# Reading a minibinder's interface with a DUF4298 protein

The target is a DUF4298 domain-containing protein from Neisseriaceae.

Target sequence: MNKLQNKINETQKKYDELCELLPELEADLVRFQRAVMLIRELENFAADDFLHIYEVMEDGEEFDLKTNGNLSVMNEDAVWNAFCDFQRIAWARIREATAALDPNEQES

Starting minibinder: SGKEAQRQRLYRETYPRRKELNVELDAKIDEEFDVSEKIKARLRETIAAIAEGAPRAEVERLKQEYYDLLAEARGKRQAVGNVADELIGILKQL

Backbone model:
Amino acid sequence: MNKLQNKINETQKKYDELCELLPELEADLVRFQRAVMLIRELENFAADDFLHIYEVMEDGEEFDLKTNGNLSVMNEDAVWNAFCDFQRIAWARIREATAALDPNEQES
Amino acid sequence: SGKEAQRQRLYRETYPRRKELNVELDAKIDEEFDVSEKIKARLRETIAAIAEGAPRAEVERLKQEYYDLLAEARGKRQAVGNVADELIGILKQL
């Protein structure tokens, strides 16, 4: 098999794999936008409502805190740990995207 | 082409600033994470004070410190964004 045909074949395999990845990368953008909206709402809860609800609970009012397997939002770690995880993911996306677009950042 | 030659010069000319901005970006991100850890610690402190029946004035002080940290975190996020915007602006020219 000649070397130019081999180059075409190997390049075609890489191109075909990228074609499969691109729709998934697009779907990831949509999911990330939804997470942005959720995190903003959860930050508002943590800033505006959490401590008031906690004080009312300590005064004796009962609330149903059952969940479907996740931590309760009234667990003091739940919202802020999710926020920190989201922030880490968001900044990693910035770092990775800028590195990919800067040719000198790719040298080894 | 003349455009490609200009891009190569711009790559070289902006490299020192791009390197500085990448270092600064990492530093600003670390500062934001540090504030986030303080937020979690202050919330736990505030909750503990409420649960122990601490004086109202102490609870309100801790709550205010928590809110102040939330505001500080927003400022740190803005600082990260400002550095990222400059870096992205340079990369768009390349």

All structures and outcomes here are computed predictions, and none has been checked by experiment.

## Along the target's helices

Binder D26 forms a salt bridge with target R95, while binder Y66 rests against target L51 and W80 and hydrogen-bonds to W80 and the A46 backbone. Does D26Y with Y66R leave binding unchanged? No, predicted binding goes down. Y26 touches R95 without a salt bridge, and R66 keeps A46 and L51 but loses W80. Either loss could be responsible.

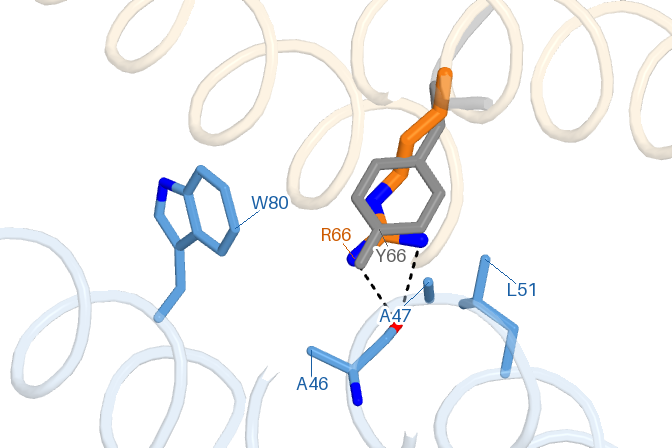
Y66R beside target A46, A47, L51 and W80, with the old side chain gray, the new one orange and target residues blue. Only one of the repeated predictions is pictured each time, with dashes for its possible hydrogen bonds; the text goes by what most predictions agree on, which may be fewer bonds.

V59, on the binder's second helix, only grazes target E55. True or false: V59I would boost affinity? False; predicted affinity stays about level. Isoleucine also just brushes E55, so its extra carbon probably finds little to cover.

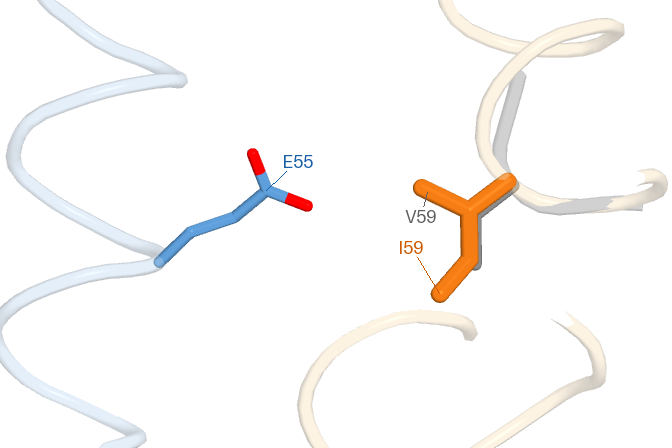
V59I near target E55.

Binder R44 pairs with the charge of target D77, and binder V80 lies against target W91. If you tried R44Y with V80W, what would you anticipate? The prediction is a decline. Y44 meets target E76 but trades the D77 salt bridge for a hydrogen bond, and the new tryptophan still touches W91. Lost charge or excess bulk could explain it.

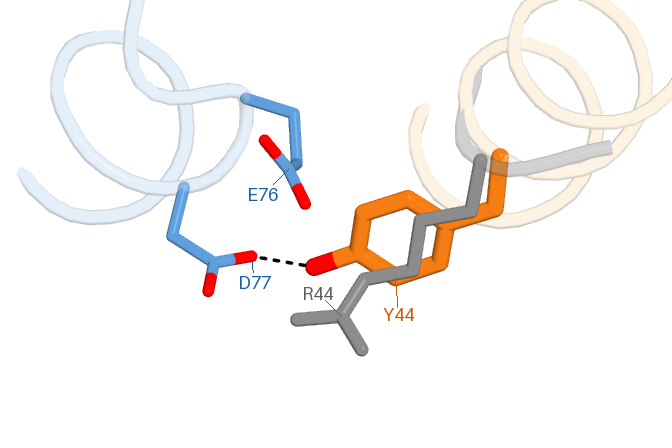
R44Y beside target E76 and D77.

Binder K40 lies along target W80 and C84 and hydrogen-bonds to N81. Briefly, what is the expected effect of K40R? Essentially none. Arginine keeps W80 and N81, leaves C84 and gains a salt bridge to target D77. It also sits near binder R77, whose like charge may offset that gain.

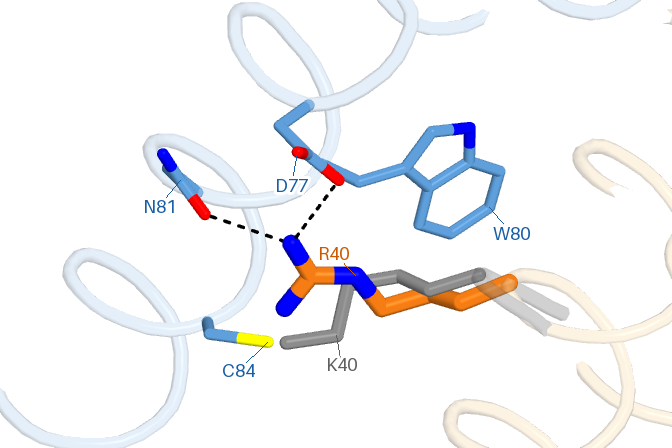
K40R among target D77, W80, N81 and C84.

Binder L91, late in the second helix, nestles against target T98 and D102. Does L91N leave binding unchanged? No, predicted binding falls sharply. The variant cannot be placed reliably on the target, so its contacts are unknown. Small, polar asparagine plausibly removes a hydrophobic anchor.

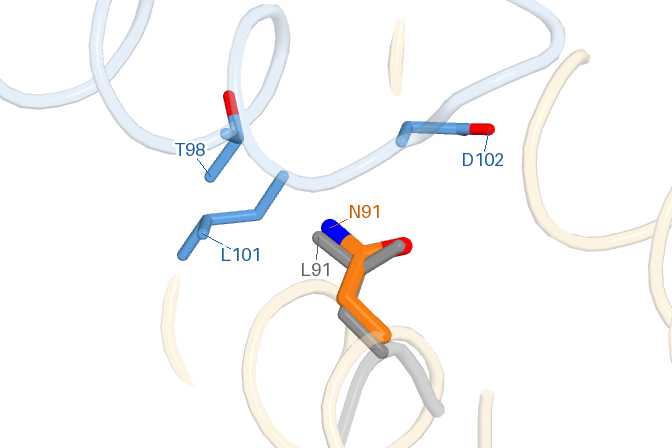
L91N laid onto the parent sequence's pose, near target T98, L101 and D102.

Binder R77 makes a salt bridge with target E43. True or false: R77W would raise affinity? False; modelled affinity hardly moves. Tryptophan instead meets target F83, Q87 and W91, and that packing may repay the lost ion pair.

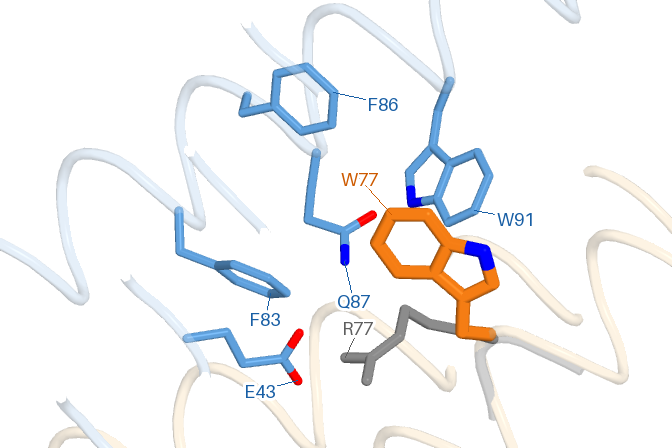
R77W with target E43, F83, F86, Q87 and W91.

## The face of the binder's first helix

Binder Y15 has no stable contact with the target. What would you anticipate from Y15L? Essentially no change in predicted binding. Leucine finds no lasting partner either, so there seems little to gain or lose.

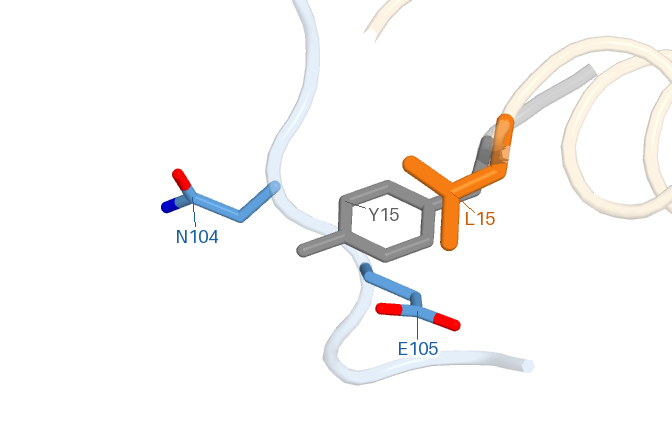
Y15L near target N104 and E105.

Return to binder R44 and its salt bridge with target D77. What should R44K do? It is expected to have little effect. Lysine keeps the bridge and leans on target E76, suggesting that either positive side chain serves.

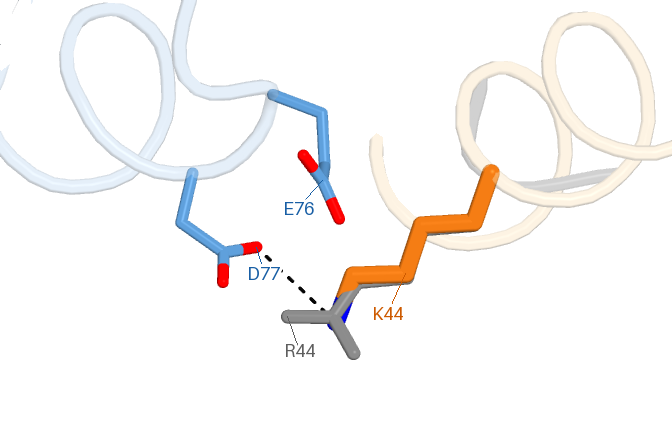
R44K beside target E76 and D77.

Binder I29 sits against target W91 and R95. Does I29D leave binding unchanged? Yes, in the prediction it is about the same. Aspartate keeps both neighbors and adds a salt bridge to R95, which perhaps balances the cost of putting a charge beside an aromatic ring.

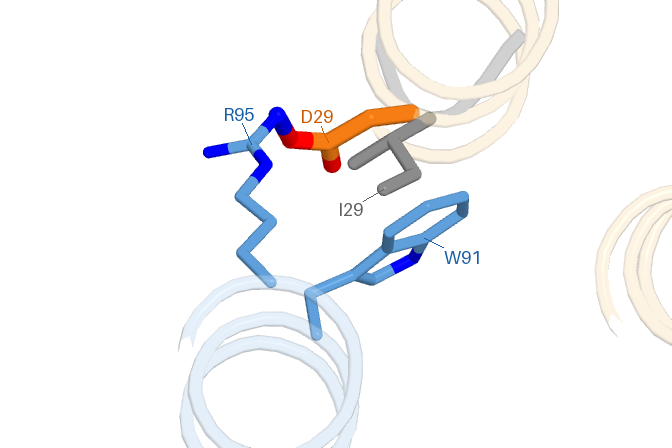
I29D beside target W91 and R95.

Binder S36 scarcely reaches target C84. True or false: S36L would boost affinity? True, predicted affinity rises greatly. Leucine settles against target F83 and C84, and binder F33 now reaches C84 too. A larger nonpolar side chain probably fills space that serine leaves open over this hydrophobic patch. The variant becomes the parent sequence.

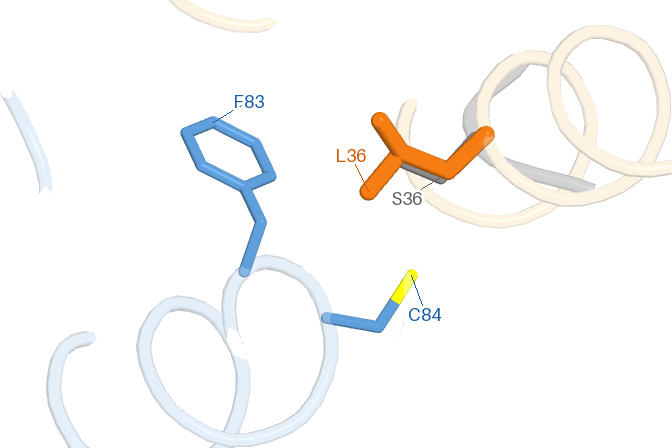
S36L beside target F83 and C84.

## The two ends of the interface

Binder L91 still rests on target T98 and D102. If you tried L91H, what would you anticipate? A decline in modelled binding. Histidine touches both residues, but binder L94 loses target P103. Histidine and asparagine are both more polar than leucine and differently shaped, so the site seems to prefer an aliphatic side chain.

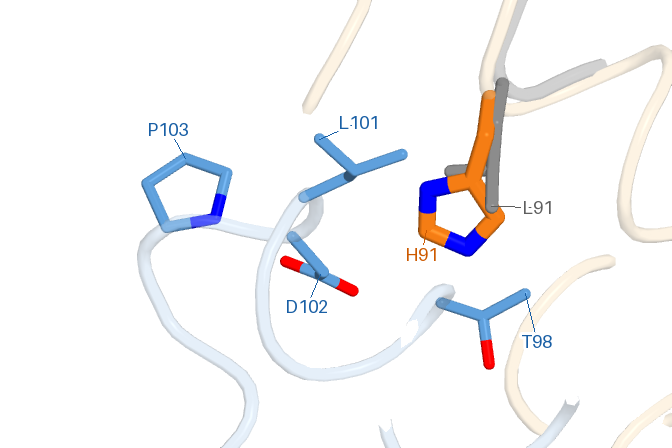
L91H among target T98, L101, D102 and P103.

In the present parent sequence, binder Y15 lies against target N104. What, in short, is the expected effect of Y15A? Next to none. Alanine has no persistent contact, which, together with Y15L, suggests that the ring contributes little.

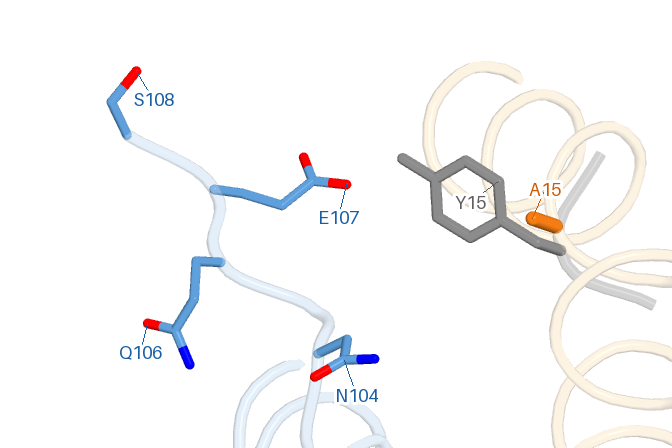
Y15A near target N104, Q106, E107 and S108.

Binder I47 touches target Y54 and E76, while binder V80, nearer the middle, touches target W91. Does I47T with V80A leave binding unchanged? No, predicted binding goes up. Threonine keeps both neighbors and adds a hydrogen bond to E76, and alanine still meets W91. The new bond or an easier fit against W91 could be the cause, and this variant cannot separate them. Both edits join the parent sequence.

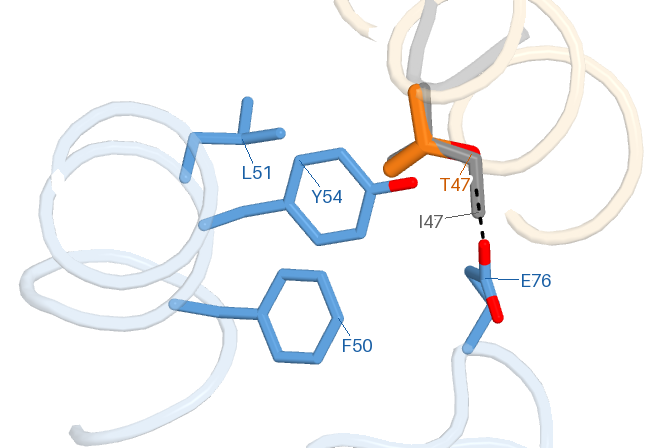
I47T among target F50, L51, Y54 and E76.

Binder Y11 rests on P103 in the target's terminal loop. True or false: Y11I would strengthen binding? True, computed affinity goes up. Isoleucine touches the same proline, so the contacts alone do not explain the gain, though a compact aliphatic group may fit it better. Y11I is carried forward.

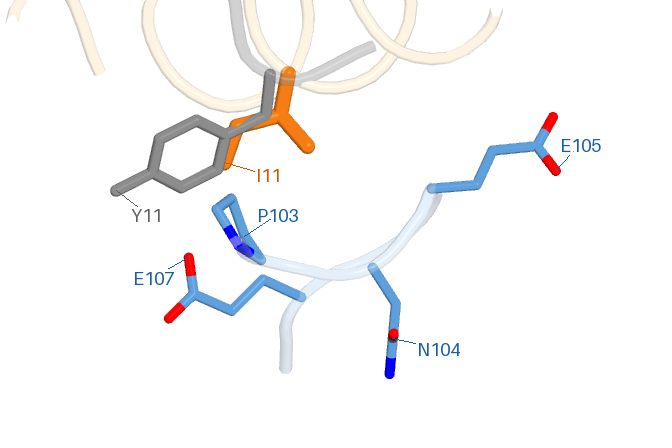
Y11I near target P103, N104, E105 and E107.

Binder R12 skims target E105, and binder R44 lies against target E76 while pairing with D77. What would you anticipate from R12K with R44K? Essentially no predicted change. K12 has no regular partner, and K44 gives up E76 but keeps the D77 salt bridge, probably the more useful contact. The parent sequence retains both arginines.

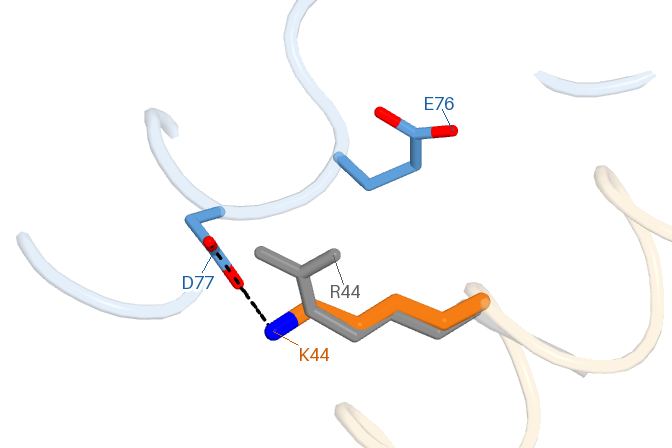
R44K with target E76 and D77.

## Around the target's aromatic residues

Binder L25 leans on target R95. Briefly, what should L25F do? It is expected to leave binding much as it is. Phenylalanine reaches target W91 and I94 as well as R95, yet the broader contact brings no clear benefit, for reasons the structure does not reveal.

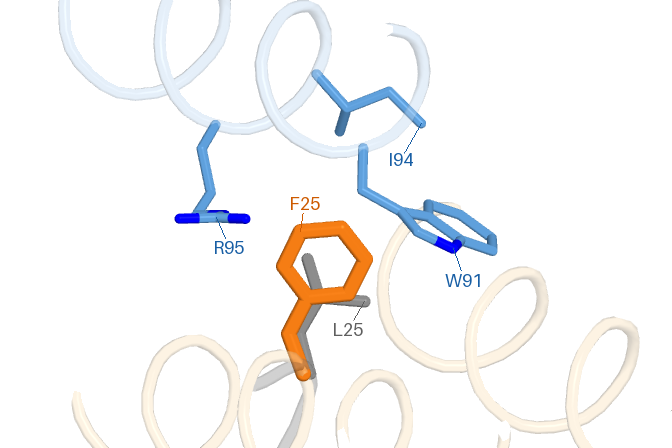
L25F beside target W91, I94 and R95.

Binder T47 touches target Y54 and E76 and hydrogen-bonds to the latter. Does the reversal T47I leave binding unchanged? Yes, predicted binding is about the same. Isoleucine loses the hydrogen bond and adds contact with target F50. This points to V80A as the likelier source of the earlier paired gain. T47 stays in the parent sequence.

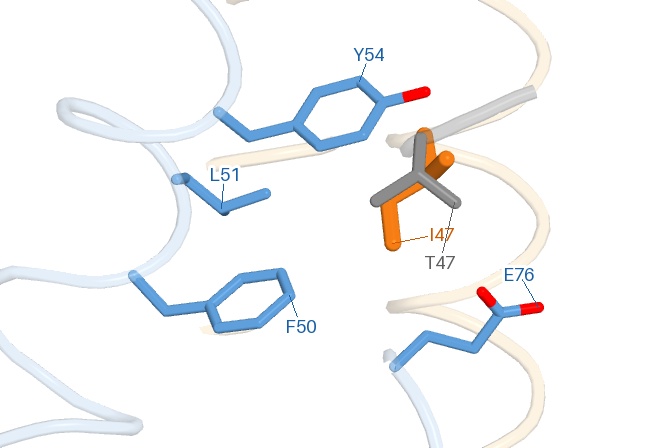
T47I among target F50, L51, Y54 and E76.

Binder E32 hydrogen-bonds to target Q87 and W91. True or false: E32Y would boost affinity? False; modelled affinity stays roughly level. Tyrosine keeps the bond to Q87 and lays its ring against both residues, apparently an even trade for the bond to W91.

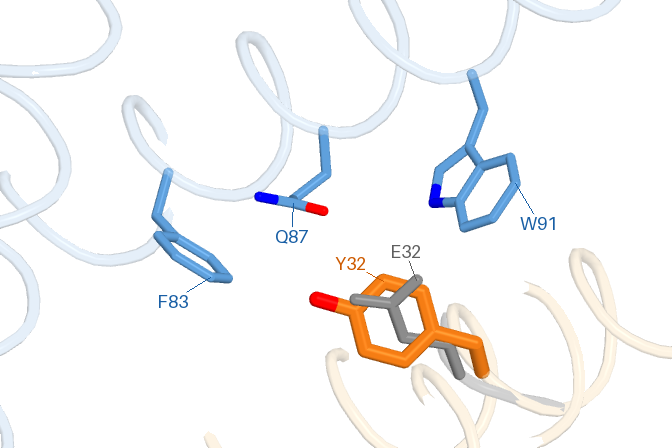
E32Y beside target F83, Q87 and W91.

## What this target wants from a binder

The best-ranked design carries Y11I, S36L, I47T and V80A, and its predicted binding is far better than that of the start.

Final sequence: SGKEAQRQRLIRETYPRRKELNVELDAKIDEEFDVLEKIKARLRETTAAIAEGAPRAEVERLKQEYYDLLAEARGKRQAAGNVADELIGILKQL

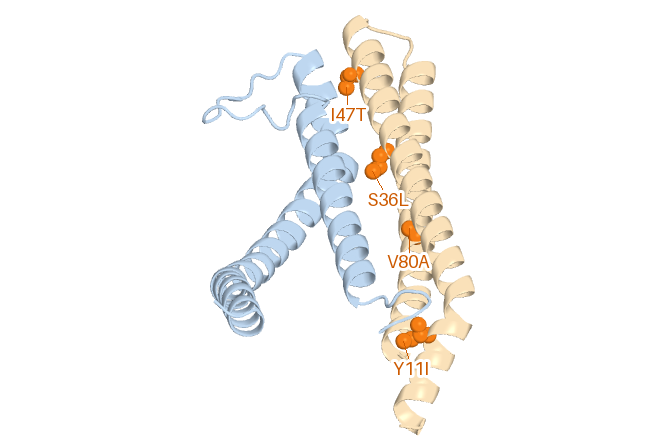
The whole final complex, with the target pale blue, the binder pale orange and side chains that differ from the start as orange spheres.

The predictions favor well-fitted aliphatic side chains along both binder helices. The clearest cases are leucine at binder position 36, against target F83 and C84, and leucine at 91, against target T98 and D102. Isoleucine outranks tyrosine at binder position 11, beside target P103, and less direct evidence supports a small residue at 80, facing target W91.

Around these, the favored design keeps binder Y66 against target W80, binder D26 opposite target R95, and a positive charge at binder position 44 for target D77. Variants that disturb these contacts rank lower, although each carries a second edit. Binder positions 15, 25, 29, 32, 40, 47, 59 and 77 tolerate the alternatives tried.

The predictions argue against asparagine or histidine at binder position 91 and, more tentatively, against bulk at 80. They also caution against assuming that an added salt bridge, hydrogen bond or aromatic contact must improve a design.